Q: The target is the archaeal iron transporter FeoA: MTMESPRSIDRDCSDDSSVGSSVPVAFLKKGEYGKVVNISGKREIKTYLEGLGFIRGTSVRIINNDSSGHILEVKGSRIAIDDGMAMKIMVSL

The starting nanobody, numbered sequentially along its chain, is: EVQLVESGGGLVQPGGSLRLSCAASGRISGRGVMGWYRQAPGKGRELVAGISLGGGIKGYADSVKGRFTISRDNAKNTLYLQMNSLRPEDTAVYYCAFIERYGRSPGNYAYRYWGQGTLVTVSS

In silico complex, binder last:
């Protein structure tokens, strides 16, 4: 089933502007899923998170994502990150 | 089917405050994220603040944390951004966005709705 809106809606199909419309993984709820678009922030943070598996195109599933903590599943591993890092992992829905 | 109209931008001195509003027409599902993004001249569009629709989780870019507050009035279908202690580097066109998650499966579509933007200029 394809949902379309003819007005100001912009479909995320083959567009390289997805960085500007991506959301931090921190905003996804338990059980939701996103695909890594990029890592925002400083080079050290990018290197660290990429080393954990948060590489462009990789799928991330939310195990726990509330005020008590952020636990993500990436490449079969569960990884706990703090609020600041969860705000820097940008995903497409 | 969803349209977003921003208002509240303008010229303000450093240290000042503005409140942006984003009126949404149409049905806003409880699935996805609403947020404020901004784009300064010559730069990419960046997230400023967002709110998850089902759980009300709020998040802020490091550069605005403690100065900006996002809020949502569900009855009025309106998203707000209270901007305090404004700095010249906050100068940008501010966009309201609704990123609606349509499904739960990997690689599903997300519909993206954008307003036309409202200019905020912070200048002495």
């Amino acid at each position: 089933m394809t949902m379309e809106s003819p007005r100001s809606i912009d479909r995320d199909c083959s567009d390289d502007s997805s960085v500007g419309s991506s959301v931090p993984v921190a905003f996804l709820k338990k059980g939701e899923y996103g695909k890594v678009v990029n890592i925002s922030g400083k080079r050290e943070i990018k290197t660290y998170l990429e080393g954990l598996g948060f590489i462009r195109g990789t799928s991330v599933r939310i195990i726990n994502n509330d005020s008590s903590g952020h636990i993500l599943e990436v490449k079969g591993s569960r990884i706990a990150i703090d609020d600041g890092m969860a705000m820097k992992i940008m995903v497409s829905l | 089917e969803v349209q977003l109209v921003e208002s509240g931008g303008g010229l303000v001195q450093p240290g000042g405050s503005l409140r942006l509003s984003c009126a949404a027409s149409g049905r806003i599902s409880g699935r996805g994220v609403m947020g404020w993004y901004r784009q300064a001249p010559g730069k990419g569009r960046e997230l400023v603040a967002g709110i998850s629709l089902g759980g009300g989780i709020k998040g802020y870019a490091d550069s605005v944390k403690g100065r900006f507050t996002i809020s949502r009035d569900n009855a009025k279908n309106t998203l707000y951004l209270q901007m305090n202690s404004l700095r010249p580097e906050d100068t940008a066109v501010y966009y309201c966005a609704f990123i609606e998650r349509y499904g739960r499966s990997p690689g599903n579509y997300a519909y993206r709705y954008w307003g036309q933007g409202t200019l905020v200029t912070v200048s002495s």

A: Every structure and binding effect described here is computed, not measured.

Q: The first trial is I57R, in CDR2, where Ile57 only grazes target Ala26, Phe27 and Asn65. What happens?

A: Predicted affinity is higher, and this becomes the parent, the design that further mutations build on. Arg57 packs against target Ala26 and Phe27, hydrogen-bonds to His70 and forms a salt bridge with Asp83. Its length and charge probably reach partners that isoleucine cannot use.

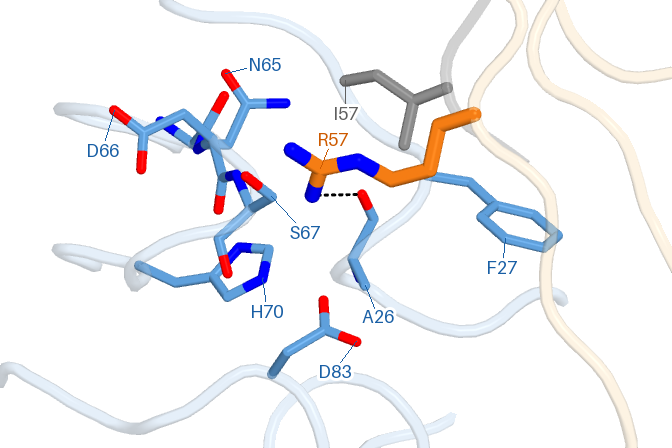
I57R (old side chain gray, new orange) near target Phe27, His70 and Asp83 (blue). Each close-up shows one of several predicted models, with close polar atoms joined by dashes; the text follows the consensus of the predictions, so the two can differ.

Q: R57N+K58I+S105I replaces that arginine, along with Lys58 and Ser105, which skim target Phe27 and Tyr33 respectively. The result?

A: Predicted affinity is lower, so the parent stays. No reliable pose emerges, though short, neutral asparagine could not keep the salt bridge.

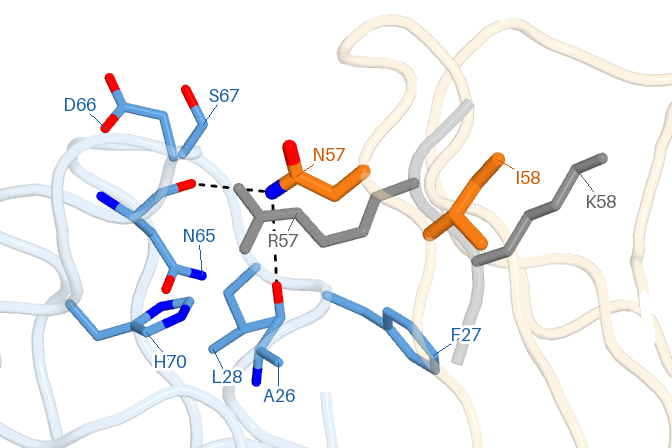
R57N+K58I near target Ala26, Phe27 and His70.

Q: What about G55W+S105G+G107P? Gly55 has no stable contact, while in CDR3 Ser105 brushes target Tyr33 and Gly107 brushes Leu93.

A: All three carry forward, with higher predicted affinity. Trp55 rests on target Asn65, and binder Ser52 gains a hydrogen bond to the backbone of target Phe27. Gly105 and Pro107 contribute little contact. The large ring may bury more surface, but its effect is not isolated.

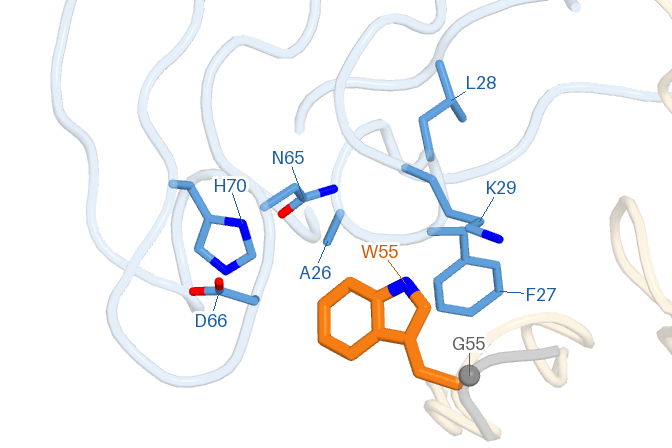
G55W near target Phe27, Lys29 and Asn65.

Q: I99Y+R101K alters CDR3. Ile99 packs against target Ser21 and Leu93; Arg101 lies against Glu32 and Leu93 and hydrogen-bonds to Tyr33's backbone. How does it fare?

A: Predicted affinity is far lower, and the pair is dropped. The pose is uncertain. Tyrosine may crowd the site, or lysine may fail to reproduce arginine's bonding.

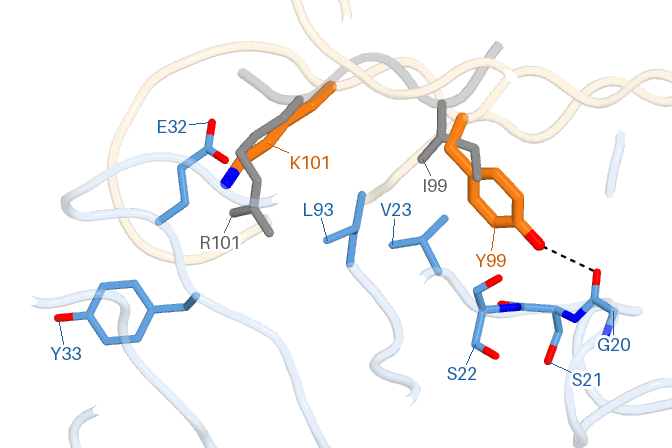
I99Y+R101K near target Ser21, Glu32, Tyr33 and Leu93.

Q: And S52A+N108G? Ser52 packs against target Phe27 and bonds to its backbone, while Asn108 leans on Leu93.

A: This gives higher predicted affinity and a new parent. The pose shifts: Ala52 and Trp55 both pack against target Phe27, and Gly108 makes a backbone-to-backbone hydrogen bond with Leu93. Smaller side chains may let the loops settle differently.

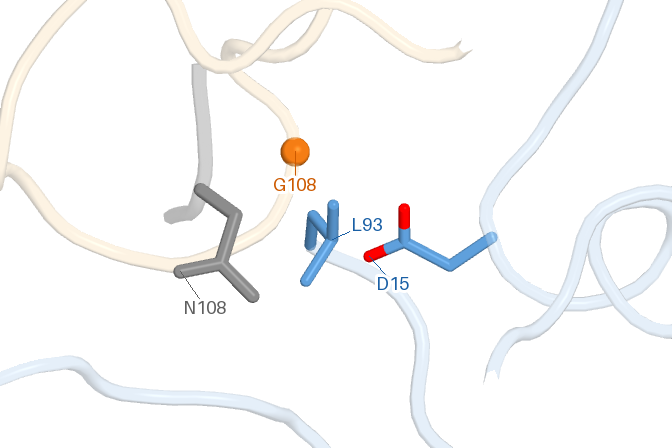
N108G near target Leu93, with the old binder laid onto the new pose.

Q: V33A+A110I changes CDR1's Val33, which sits on target Val23 and Phe27, and Ala110, which sits on Leu93. What follows?

A: Much lower predicted affinity, with no dependable pose, so the parent stands. Alanine could leave a hydrophobic gap, or isoleucine could crowd the target's C-terminus.

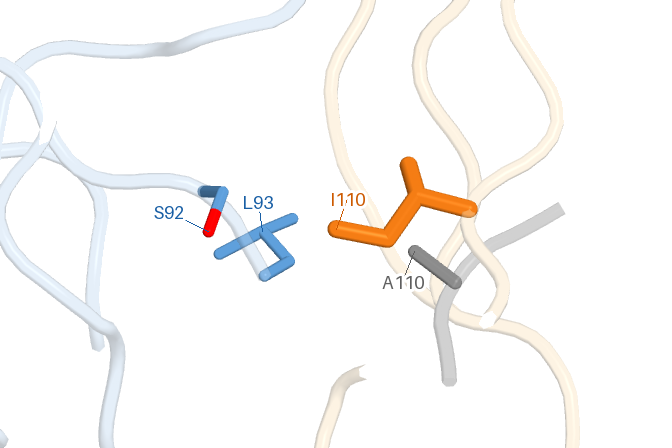
A110I near target Ser92 and Leu93.

Q: Next is G59D+G108A+Y109F. Gly59 grazes target Phe27 and Met87; Gly108 bonds to Leu93's backbone, and Tyr109 brushes that residue.

A: Predicted affinity is far lower, and none is kept. Asp59 presses against target Pro24, Phe27 and Met87, plausibly a poor setting for a charge. The pose moves, Ala108 lacks the backbone bond, Phe109 has no stable contact, and Trp55 leaves target Phe27.

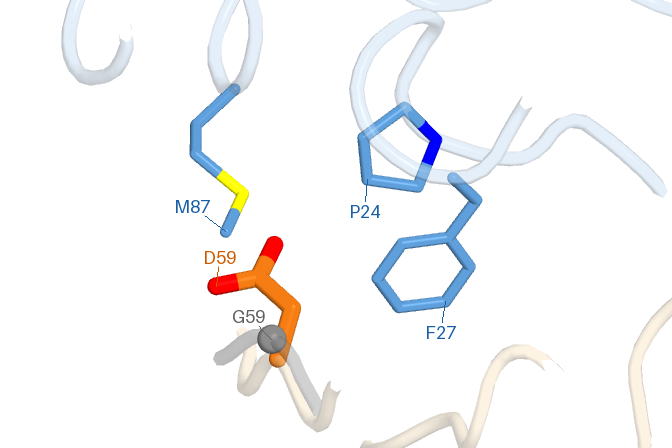
G59D near target Pro24, Phe27 and Met87.

Q: What does G108N+Y111T do? Gly108 has its bond to target Leu93, and Tyr111 skims Ser8.

A: Predicted affinity is about the same, and the parent stays. Neither new residue holds a contact. Binder Pro106 gains packing on target Tyr33 while binder Leu47 loses Met90. Gly108's bond therefore seems dispensable here.

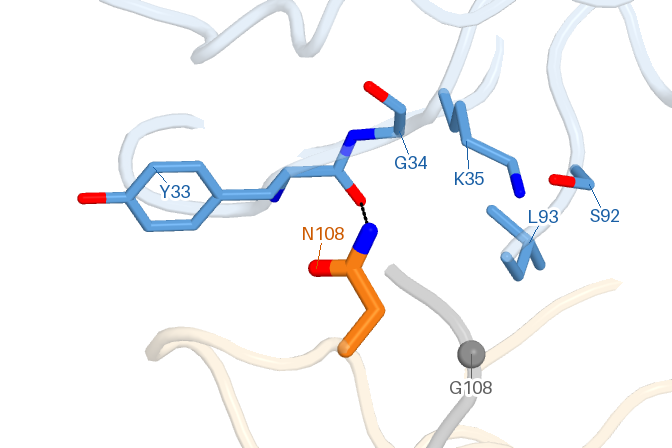
G108N near target Tyr33 and Leu93, with the old binder laid onto the new pose.

Q: How about P106L, where the proline has no lasting contact?

A: It leaves predicted affinity essentially unchanged and is set aside. Leu106 brushes target Tyr33 and Leu93, and binder Gly105 gains a backbone bond with target Tyr33, apparently to little effect.

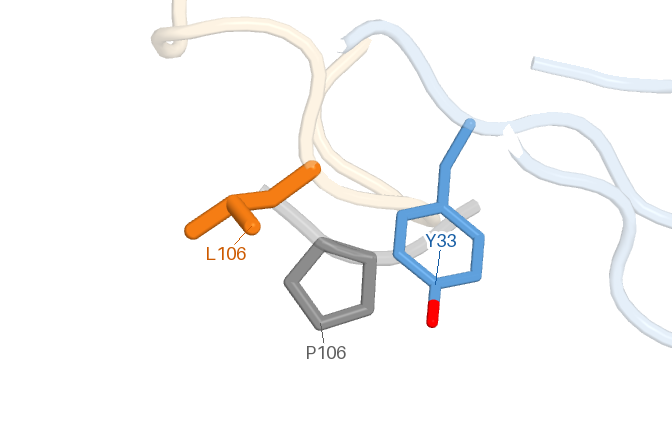
P106L near target Tyr33.

Q: And G105S, at a glycine that is also free of stable contacts?

A: Predicted affinity holds level, so the parent is retained. Ser105 finds no partner either. Binder Ala110 gains a backbone bond with target Leu93 while binder Leu47 loses target Met90, perhaps an even trade.

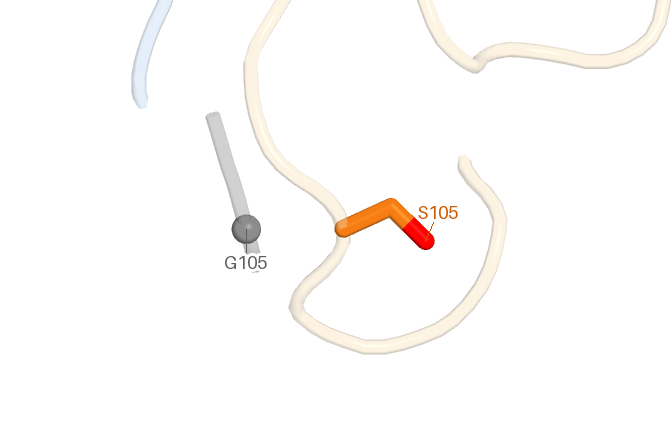
G105S, with the old binder laid onto the new pose and no target residue close enough to draw.

Q: G54S+Y111T changes Gly54, which has no consistent contact, and Tyr111, which skims target Ser8. What is predicted?

A: Higher affinity is predicted, and both join the parent. Ser54 just reaches target Lys29, Thr111 holds no contact, and binder Ala110 gains the backbone bond with target Leu93. That bond also appeared with G105S without benefit, so the contacts do not explain the gain well.

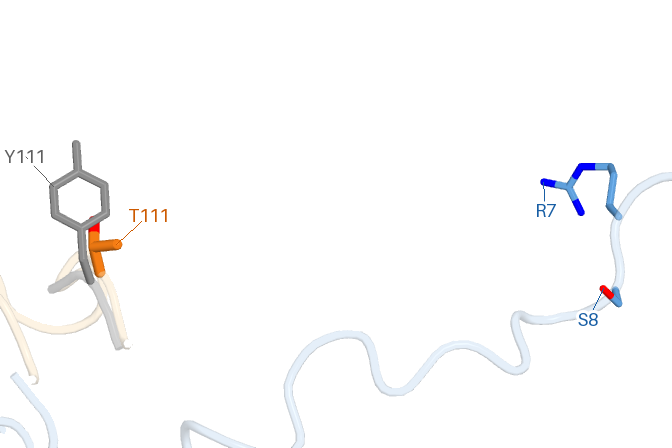
Y111T near target Arg7 and Ser8.

Q: Consider G59T+R101H+Y109H. Gly59 grazes target Phe27 and Met87, Arg101 touches Glu32 and Leu93 and bonds to Tyr33's backbone, and Tyr109 now shares a backbone bond with Leu93.

A: Predicted affinity is lower, and the set is discarded. His109 keeps its bond; His101 keeps the packing but loses the bond to target Tyr33. Thr59 meets target Pro24 and Phe27, possibly displacing its neighbors, since Leu47 loses target Pro24 and Trp55 loses a bond to Phe27's backbone.

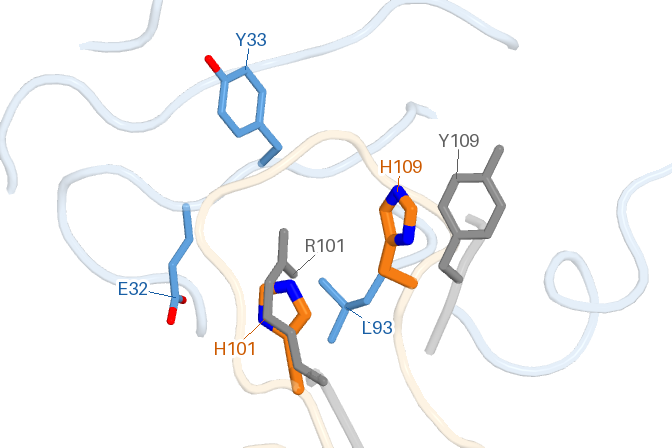
R101H+Y109H near target Glu32, Tyr33 and Leu93.

Q: What of V33I+I99Q+R104M? Val33 rests on target Val23 and Phe27, Ile99 on Ser21, and Arg104 bonds to Lys30's backbone.

A: The parent remains, as predicted affinity is much lower. Ile33 keeps the same partners, Gln99 moves to target Val23, and Met104 meets Gly31 without the hydrogen bond. Framework Tyr37 loses target Gly20 and Ser21, and binder Arg112's new contacts there apparently do not compensate.

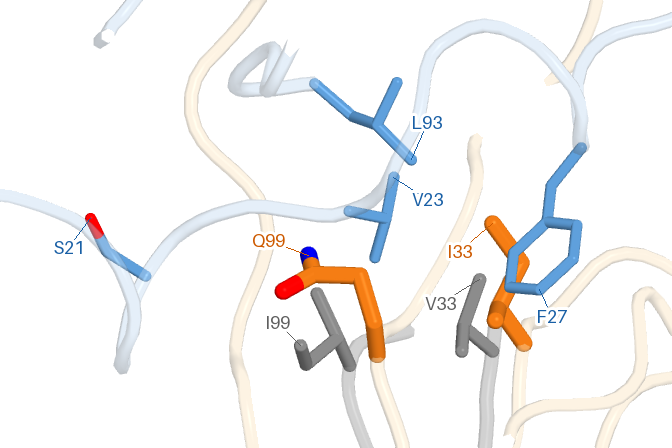
V33I+I99Q near target Ser21, Val23 and Phe27.

Q: In G103R+G105S+P106L, only Gly105 touches the target, lightly at Tyr33. How does that go?

A: Predicted affinity is higher, making this the parent. Ser105 packs against target Tyr33, Leu106 brushes Leu93, and Arg103 has no stable contact. Binder Arg104 and Arg57 gain bonds to the backbones of target Tyr33 and Ala26, respectively. G105S and P106L were each neutral in an earlier parent, so Arg103 or the combination may reshape the loop.

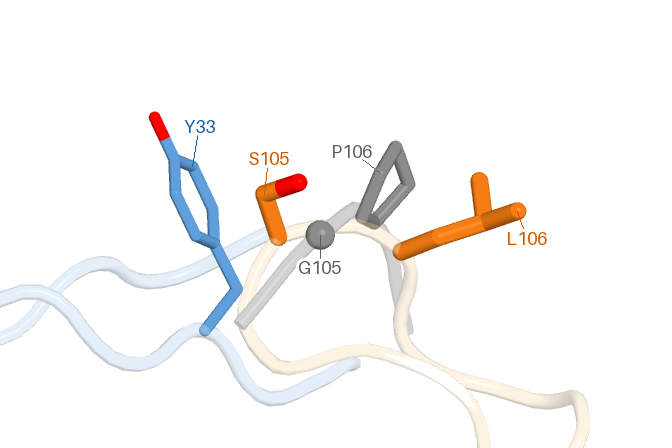
G105S+P106L near target Tyr33.

Q: Now R101V+T111E. Arg101 bonds to target Tyr33's backbone and packs against Leu93, while Thr111 has no regular partner.

A: Predicted affinity ends up far lower, so neither is adopted. Val101 keeps target Leu93 but has no side-chain hydrogen-bond donor, and Glu111 finds no partner. The pose shifts, and Ser105 loses target Tyr33. Every set that replaces Arg101 has done worse, suggesting that it anchors the loop.

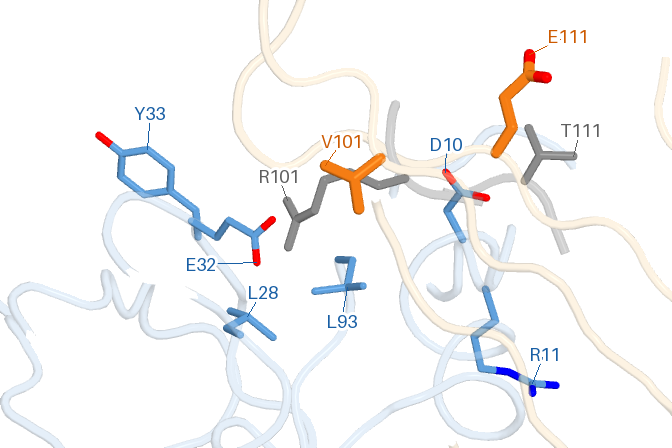
R101V+T111E near target Glu32, Tyr33 and Leu93.

Q: S105P+Y113L changes Ser105, packed against target Tyr33, and Tyr113, which has no stable contact. The outcome?

A: Far lower predicted affinity; the parent is kept. Neither new residue engages the target, the pose moves, and binder Tyr37 loses target Gly20 and Ser21. Proline may distort CDR3, or Tyr113 may support it from within.

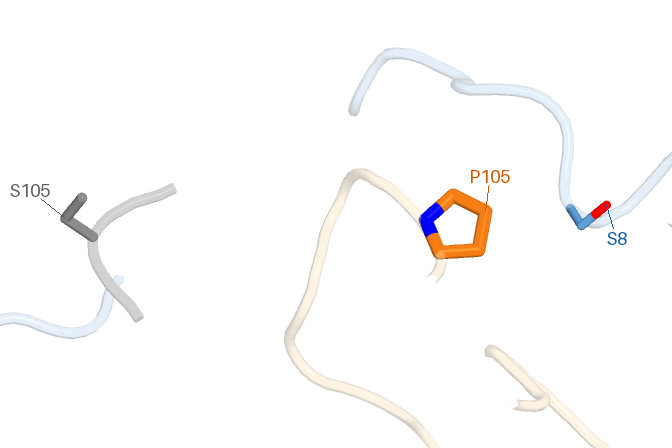
S105P, with the old binder laid onto the new pose and target Ser8 drawn.

Q: What happens with G50V alone, at a CDR2 glycine that only grazes target Phe27?

A: Predicted affinity is much lower, and Gly50 stays. Val50 packs against target Phe27, but Val33 loses target Val23, and Trp55 and Arg57 lose their bonds to the target's backbone. The added bulk probably wedges the surfaces apart.

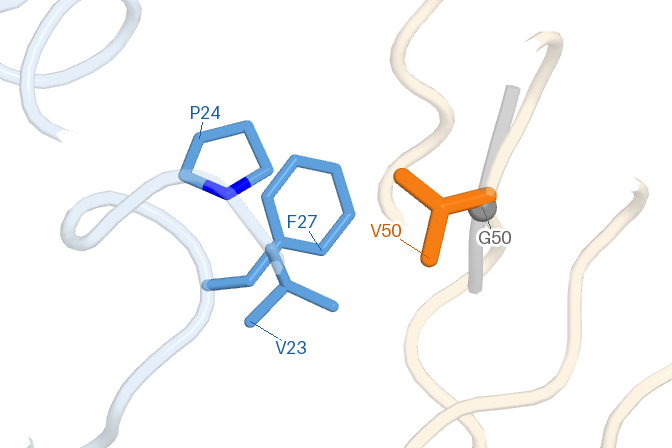
G50V near target Val23, Pro24 and Phe27.

Q: And I99H+R112K? Ile99 now only brushes target Ser21 and Leu93, while Arg112 packs against and hydrogen-bonds to Ser21.

A: These are dropped, with far lower predicted affinity. His99 bonds to target Gly20's backbone and packs along Gly20 to Val23, while Lys112 touches Ser21 without bonding. The pose shifts, binder Tyr37 loses target Ser21, and Arg104 loses its backbone bond with target Tyr33. Histidine's new contacts may come at the expense of established ones.

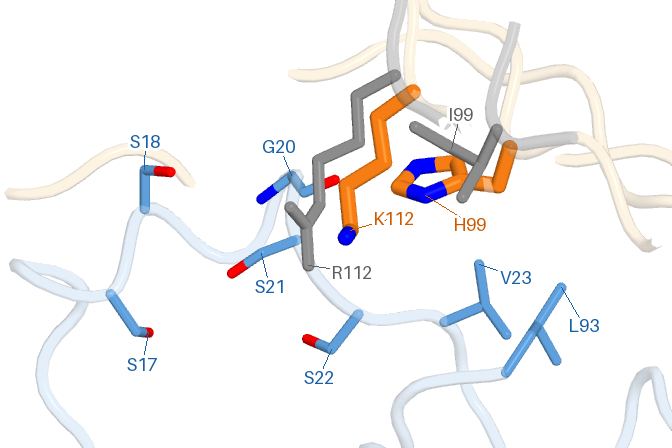
I99H+R112K near target Gly20, Ser21 and Val23.

Q: Which design is best overall?

A: The parent formed by G103R+G105S+P106L, with a confidently modelled interface and far higher predicted affinity than the start: EVQLVESGGGLVQPGGSLRLSCAASGRISGRGVMGWYRQAPGKGRELVAGIALSWGRKGYADSVKGRFTISRDNAKNTLYLQMNSLRPEDTAVYYCAFIERYRRSLPGYATRYWGQGTLVTVSS

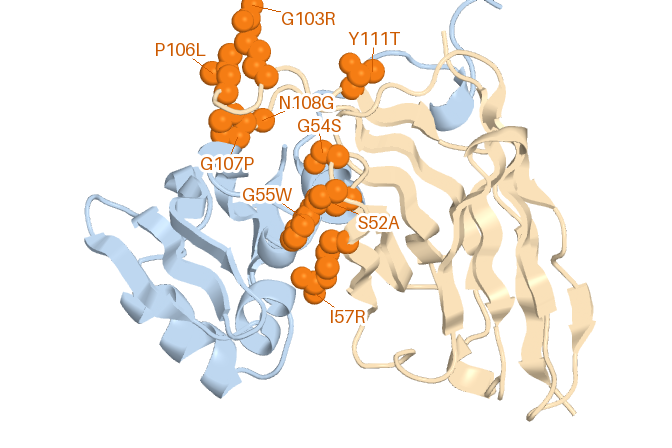
The final complex, target pale blue and binder pale orange, with side chains that differ from the start as orange spheres.

Q: What does this target want from a binder?

A: The predictions favor hydrophobic cover for target Val23, Pro24 and Phe27, supplied by binder Val33, Leu47, Ala52 and Trp55, with room left by Gly50 and probably Gly59. Beside this patch, binder Arg57 pairs with target Asp83, and binder Asp62 with target Lys88.

Binder Tyr37, Arg45, Arg112 and Trp114 hold the target's Gly20 to Ser22 stretch through packing and hydrogen bonds. In CDR3, long hydrogen-bond donors, Arg101 and Arg104, reach the target's backbone at Tyr33 and Lys30. Ser105 and Pro107 lie against target Tyr33, and small Gly108 and Ala110 meet target Leu93.

The clearest thing to avoid is bulk at binder position 50. Replacing Val33, Gly59, Ile99 or Arg101 is also disfavored, though those mutations come only in combinations. New contacts tend to be a poor trade when they displace the existing bonds to the target's backbone.